The target is a 1,4-dihydroxy-2-naphthoyl-CoA hydrolase from Actinomycetota.

Target sequence: MLRTAGTLVERMGIELVEAAPERLVATMPVAGNTQPYGLLHGGASVVLAETLGSVGAALHAGPDRVAVGVDVNATHHRAVREGTVTGTAEPLHLGRTTASYQVVVTDEAGRRVCTARITSQLRDAPPR

Starting nanobody, numbered sequentially along the chain: QVKLEESGGGLVQAGRSLRLSCAASEHNSGFFETGWFRQAPGKERESVAVIDSSGGKTSYADSVKGRFTISRDNAKKTLYLQMNSLKPEDTAVYYCAAGFPGFGYPLSWGQGTQVTVSS

In silico complex, binder last:
């Protein structure tokens, strides 16, 4: 419960529900994350996906290494006007220096909203 | 998911001490932030104490500061809550919890252990 104020995760209301290298799940409200017409911003889905891919890569790497995002690809399939979306991440590749996740964002009815691929580079923790 | 199991609860007289333990079953338990929460009858669950993955940062509810101490032993995958100078208002079910750094809600909860403080 040590949520850090001012982070993007905090501002967007992203909450982790499940976190293991093999599977991650998080939720994000549509409210507060909308584009000018009141629909969930496509970029918000991308932030949710990036967050899940980054958490997954960090868990795979372990506490002595860091995961740095290097690629994000996303395709938006369906608009969402209200409620909560769920991101579900599963690994595509968990290597020594690279981790890649597919993230699917769904609406409350389980319909596919966004499909994303997140690739991270794994490095030793910074010396400083 | 991290599996958590609390122990050490019981009935204790006001002014006395009790030590709660929480065992984690997952090998990555030392990566997560962990803490103790409590829920008194008819009340909302509240944070009591939280400790980061390394044990370097802690946070306490105002109602327990100076009386309760959270600690963790990452080698033993165990979280502790030392509860001194117990008061009847400390009576609650105490839950061990774990979460990923930077997120507000815990990912995993223990089953809870009852602490009852009699006057």
């Amino acid at each position: 419960m040590l949520r850090t104020a001012g982070t993007l995760v905090e501002r967007m209301g992203i909450e982790l529900v499940e976190a293991a290298p093999e599977r991650l799940v998080a939720t994000m409200p549509v409210a507060g994350n909308t584009q000018p017409y009141g629909l969930l911003h496509g970029g918000a889905s991308v932030v949710l996906a990036e967050t899940l891919g980054s958490v997954g890569a960090a868990l795979h790497a372990g506490p002595d290494r860091v995961a740095v995002g290097v690629d994000v690809n996303a395709t938006h399939h369906r608009a969402v006007r209200e409620g909560t979306v769920t991101g579900t991440a599963e690994p595509l590749h968990l290597g020594r220096t690279t981790a890649s996740y597919q993230v699917v964002v769904t609406d409350e009815a389980g319909r596919r909203v966004c499909t994303a691929r997140i690739t991270s580079q794994l490095r030793d923790a910074p010396p400083r | 998911q991290v599996k958590l199991e609390e122990s050490g609860g019981g009935l204790v007289q006001a002014g006395r001490s009790l030590r709660l333990s929480c065992a984690a079953s997952e090998h990555n338990s030392g990566f997560f932030e962990t803490g103790w929460f409590r829920q008194a009858p008819g009340k909302e669950r509240e944070s009591v104490a939280v400790i980061d993955s390394s044990g370097g940062k802690t946070s306490y509810a105002d109602s327990v500061k100076g009386r309760f101490t959270i600690s963790r032993d990452n080698a033993k995958k165990t979280l502790y809550l030392q509860m001194n100078s117990l008061k009847p208002e400390d009576t609650a079910v105490y839950y061990c919890a774990a979460g990923f750094p930077g997120f507000g809600y815990p990912l995993s909860w223990g089953q809870g252990t009852q602490v009852t403080v009699s006057s």

All structures and binding changes described here came from computational predictions for each variant, and none was measured.

## Round 1: F103E+L107F

Carrying F103E+L107F, the binder was predicted to bind far more weakly than the starting baseline. In CDR3, F103 had packed against target V9, I14, L16, T51 and V55, and L107 against target L16, V17 and E18. The variant could not be placed reliably on the target. Putting a charged glutamate into a largely nonpolar patch was a plausible cause, though the two changes were not separated.

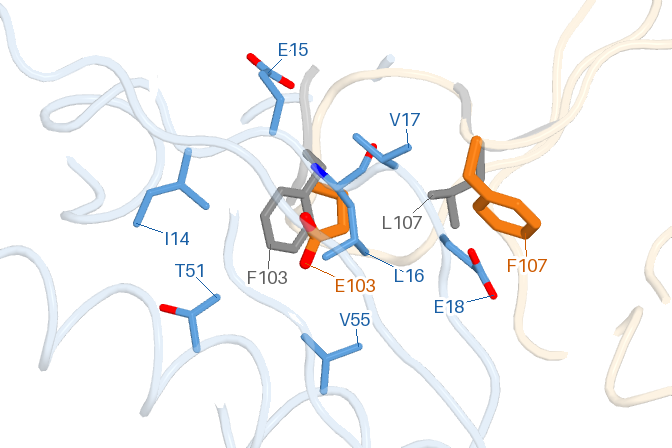
F103E+L107F overlaid on the earlier pose near target I14, L16, V17 and V55, with old side chains gray, new ones orange and target residues blue. The close-ups each come from a single predicted structure, whose polar contacts are dashed; the description keeps to bonds found in a majority of the models.

## Round 2: E33M+G104F

With E33M+G104F, predicted binding weakened sharply. E33 in CDR1 had packed against target L2 and hydrogen-bonded to its backbone, while G104 in CDR3 had only grazed target M1, R3 and E15. No dependable pose emerged. Methionine could not have kept the glutamate's hydrogen bond, and the new ring may have fitted poorly.

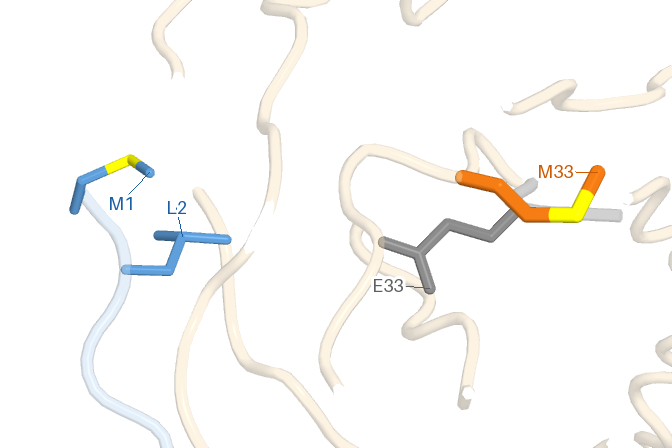
E33M beside target M1 and L2.

## Round 3: F31Y+F103I

F31Y+F103I was likely a setback for binding, according to the model. F31 in CDR1 had rested on target A58, L59, G62 and P63, and F103 on the patch around target L16 and V55. The variant's position was uncertain. Isoleucine kept position 103 nonpolar but may have filled the site less well, while tyrosine brought a hydroxyl to a nonpolar surface.

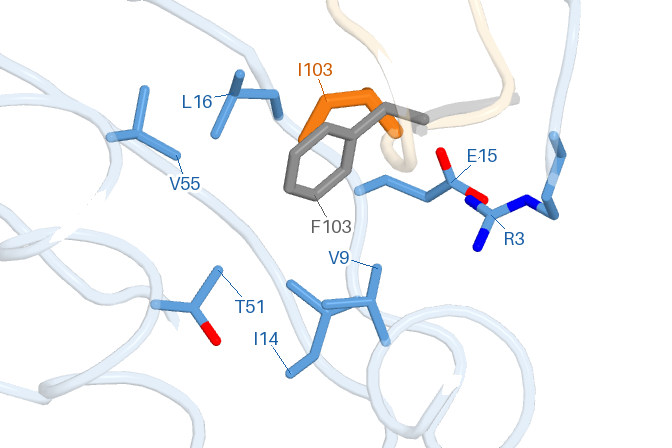
F103I overlaid on the earlier pose among target V9, I14, L16, T51 and V55.

## Round 4: I51G+G102R

As far as binding the target went, I51G+G102R was predicted to be highly detrimental. I51 in CDR2 had only brushed target L2, and G102 in CDR3 had lain at the edge of target T4 and V9. Such light contacts did not explain why the model found no convincing pose. Removing isoleucine may have loosened the nanobody's own packing, or arginine may have crowded the loop.

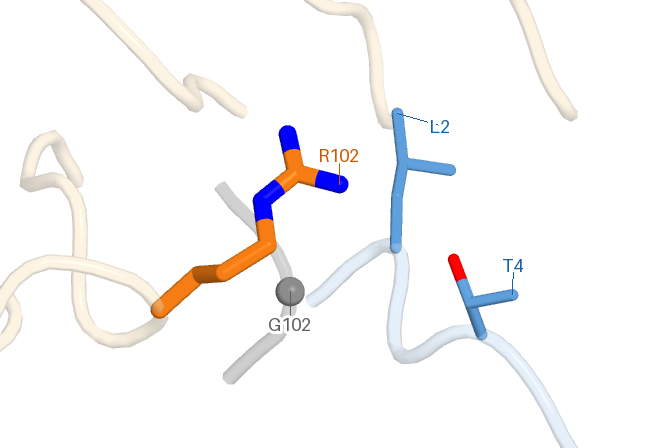
G102R overlaid on the earlier pose near target L2 and T4.

## Round 5: F31M+S54N

Carrying F31M+S54N, the binder improved in predicted binding. M31 kept the phenylalanine's contacts with target A58, L59, G62 and P63, suggesting that a flexible nonpolar chain could serve there. In CDR2, N54 just reached target R128, whereas serine had made no consistent contact. Binder E33 also gained a hydrogen bond to the backbone of target M1, and the backbone of binder F103 gained another. Neither change could be credited alone, and both entered the baseline.

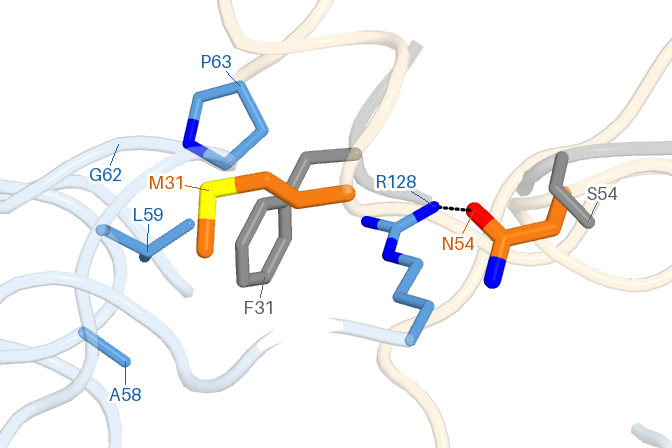
F31M+S54N with target A58, L59, G62, P63 and R128.

## Round 6: G99S

With G99S, predicted binding fell steeply. G99 in CDR3 had made only faint contact with target M1, yet the serine variant had no trustworthy pose. That a small side chain cost so much suggested that the loop depended on glycine's backbone freedom or on the space it left open.

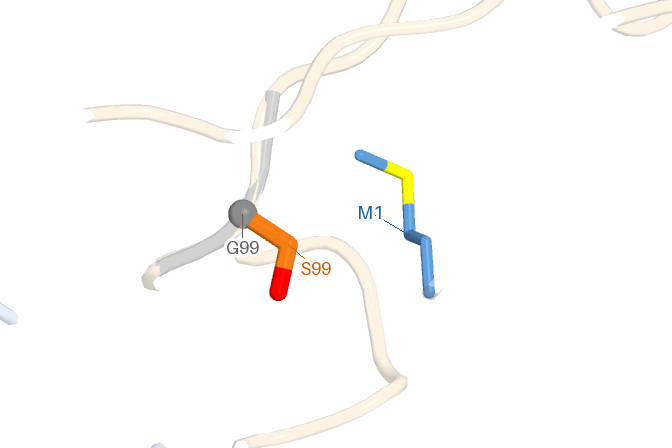
G99S overlaid on the earlier pose beside target M1.

## Round 7: N54Y

N54Y was likely a wash in modelled binding. Tyrosine packed against target R128 and hydrogen-bonded to it, where asparagine had scarcely reached. Binder G102, G104 and Y105 also gained hydrogen bonds to the backbones of target T4, L2 and L16, respectively.

However, binder E33 lost its bond to target M1, framework F37 lost its packing on the same residue, and V50 in CDR2 came away from target L2. The gains and losses appeared to cancel, and the baseline kept N54.

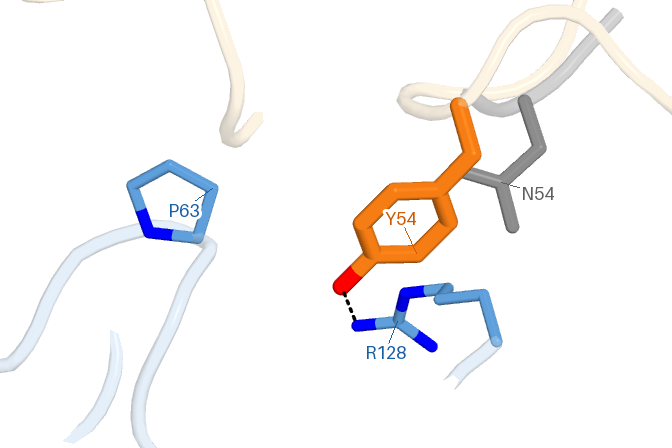
N54Y near target P63 and R128.

## Round 8: L107F

For binding the target, L107F was predicted to be beneficial. Leucine had packed on target L16 and V17. Phenylalanine kept both and extended to A19, plausibly because its ring covered more of that target strand. Binder F103 also picked up packing on target I14.

The change joined the baseline. Its effect here pointed to F103E as the likelier problem in round 1, although the baselines differed.

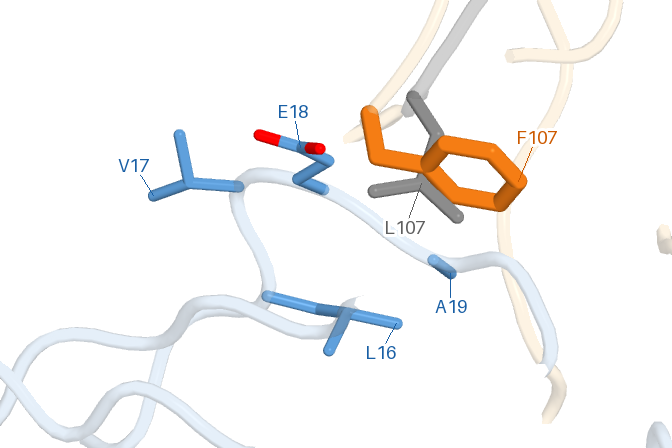
L107F along target L16, V17, E18 and A19.

## Round 9: M31Y+F103Y

Carrying M31Y+F103Y, the binder was severely impaired in predicted binding relative to the baseline. M31 had covered target A58, L59, G62 and P63. F103 had packed on target V9, I14, E15, L16, T51 and V55, with a backbone hydrogen bond to M1. The model could not settle on a pose. Each tyrosine introduced a hydroxyl that may have lacked room or a bonding partner, and as in round 3, the two positions could not be judged separately.

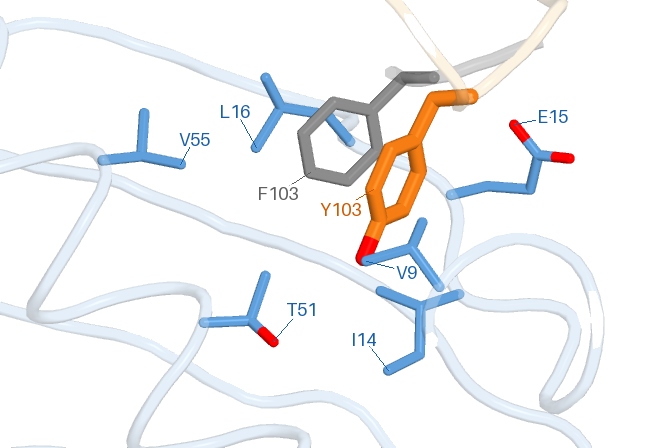
F103Y overlaid on the earlier pose among target V9, I14, L16, T51 and V55.

## Round 10: S59A+P106K

With S59A+P106K, computed binding dropped markedly. S59 in CDR2 had been in marginal contact with target L2, while P106 in CDR3 had packed on target M1. The variant gave no reliable complex. Lysine removed proline's backbone constraint and put a charge near a nonpolar contact, making it the more obvious suspect, though S59A may have contributed.

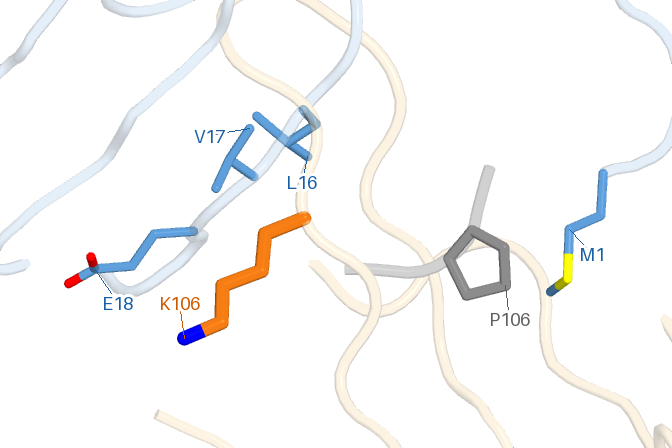
P106K overlaid on the earlier pose near target M1, L16, V17 and E18.

## Round 11: I51M+G99W

I51M+G99W was likely a major setback, as the model saw it. Binder I51 and G99 had only skimmed target L2 and M1, respectively, and the variant could not be positioned with confidence. If serine had already strained position 99, tryptophan would probably have been harder to accommodate. The effect of I51M remained unknown.

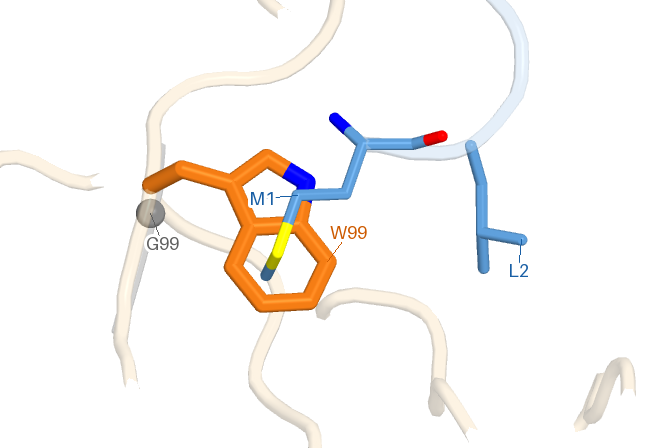
G99W overlaid on the earlier pose beside target M1 and L2.

## Round 12: G99S

On the baseline that now included F107, G99S was predicted to be detrimental to binding, though less so than in round 6. Serine did not keep even glycine's light contact with target M1, and binder F37 lost its packing on that residue. This suggested that a side chain at 99 disturbed how the target's N-terminus sat against the nanobody.

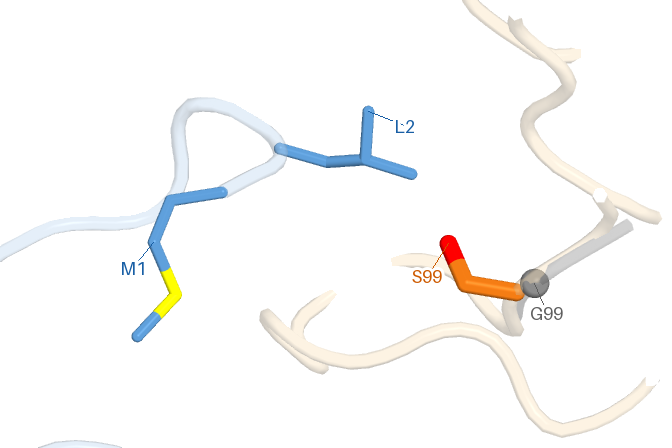
G99S near target M1 and L2.

## Round 13: E33I+G99M

Carrying E33I+G99M, the binder was expected to bind much more weakly than the baseline. E33 had packed on target L2 and hydrogen-bonded to the backbones of both M1 and L2, and binder G99 had sat just beside target M1. No credible pose was found. Isoleucine could not supply those bonds, and methionine displaced a glycine already shown to be sensitive, so either could have been responsible.

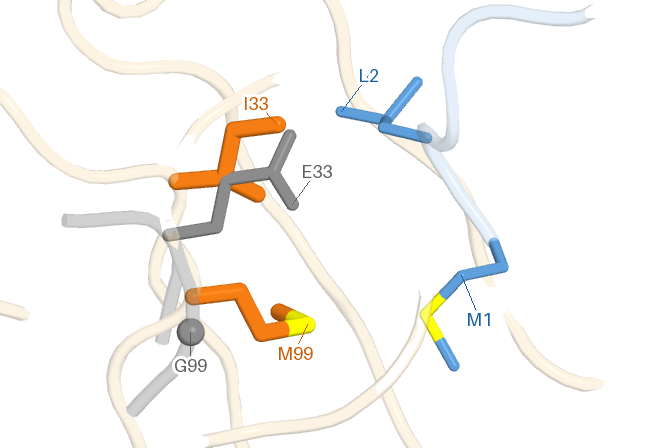
E33I+G99M beside target M1 and L2.

## Round 14: N28L+G102L

With N28L+G102L, modelled binding weakened greatly. N28 in CDR1 had lightly touched target P21, L59 and G62, and binder G102 had grazed target R3, T4 and V9. The variant's placement was unreliable, and those slight contacts offered little explanation. Together with round 4, the result hinted that position 102 needed glycine, but both tests included a second change.

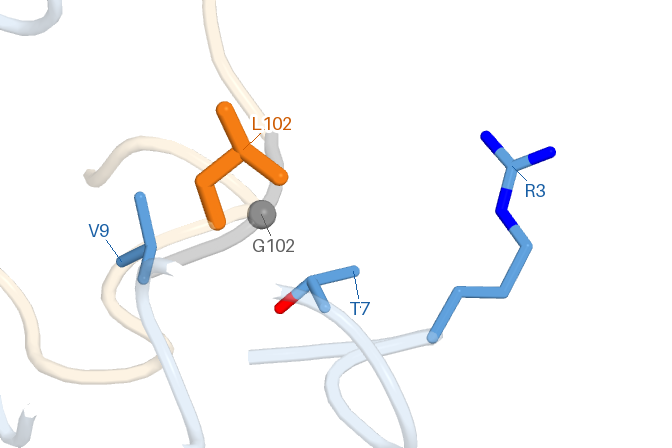
G102L overlaid on the earlier pose near target R3, T7 and V9.

## Round 15: G30E+G104Q

G30E+G104Q was likely an improvement in predicted binding. E30 in CDR1 packed on target P63, where glycine had had no lasting contact. Q104 formed a backbone-to-backbone hydrogen bond with target M1, whereas G104 had merely brushed target M1 and E15. Since that bond did not use the glutamine side chain, any benefit at 104 may have come through the loop's conformation. Both changes were carried forward, with their separate contributions unresolved.

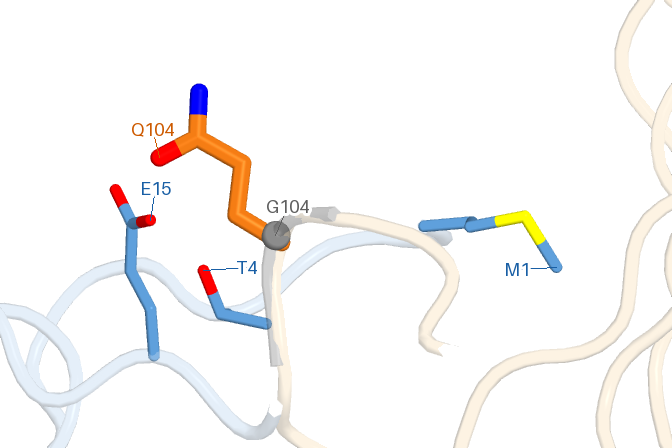
G104Q near target M1, T4 and E15.

## Round 16: T34S+G99S

As far as binding went, T34S+G99S was computed to be detrimental. S34 in CDR1 touched target M1 as lightly as threonine had, and S99 now packed on it where glycine had only grazed. Elsewhere, binder N28 lost a hydrogen bond that it made to the backbone of target L59 in the baseline. The loss in predicted binding agreed with both earlier tests of G99S, though T34S was never tried alone. The baseline was retained.

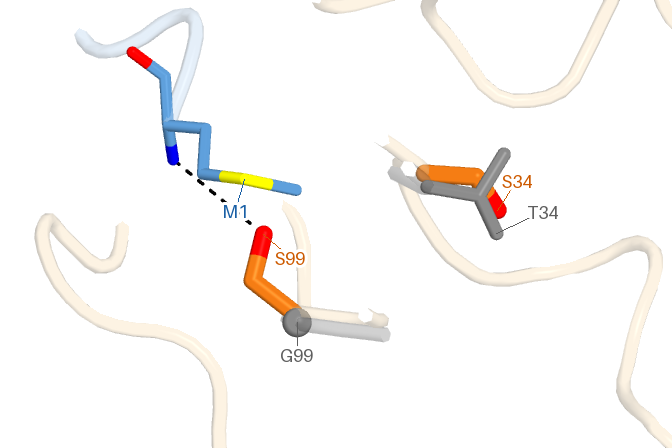
T34S+G99S beside target M1.

## The resulting design

The best design came from round 15 and carried G30E+F31M+S54N+G104Q+L107F. It was predicted to bind far better than the starting nanobody, with a confidently modelled interface.

Final sequence: QVKLEESGGGLVQAGRSLRLSCAASEHNSEMFETGWFRQAPGKERESVAVIDSNGGKTSYADSVKGRFTISRDNAKKTLYLQMNSLKPEDTAVYYCAAGFPGFQYPFSWGQGTQVTVSS

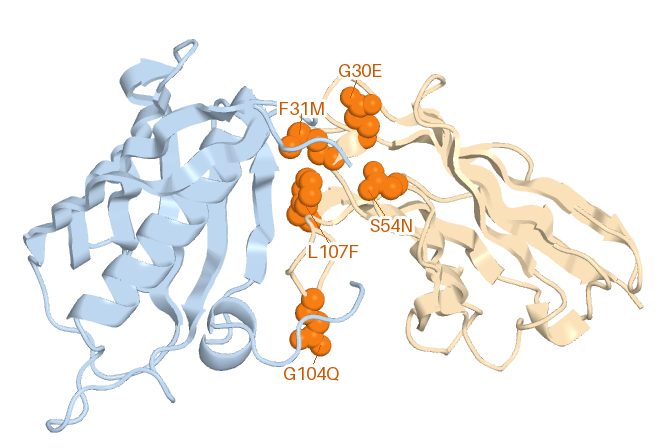
The final complex, with the target pale blue, the binder pale orange and side chains that differ from the start shown as orange spheres.

## What the target wants

The predictions favored nonpolar CDR3 side chains against the target's strand and neighboring helix. Binder F100 covered target L16, V55 and L59, F103 filled the patch around target V9, L16, T51 and V55, and F107 lay along target L16, V17 and A19. Phenylalanine at 107 was the only gain isolated to one change. In CDR1, nonpolar M31 covered target A58, L59, G62 and P63, supported by E30 on target P63 and a hydrogen bond from N28 to target L59.

The target's N-terminal M1 and L2 were held by both packing and backbone hydrogen bonds. Binder F37, V50, K57 and P106 supplied packing, while the E33 carboxylate and the backbones of F103 and Q104 supplied the bonds. Extra contact with target R128 brought no predicted net gain when this grip loosened.

The predictions most clearly disfavored replacing binder G99, even with serine. They also disfavored variants with glutamate, isoleucine or tyrosine at 103, tyrosine at 31, nonpolar residues at 33, large residues at 102, lysine at 106 or a replacement for I51, although each of those was tested only alongside another change.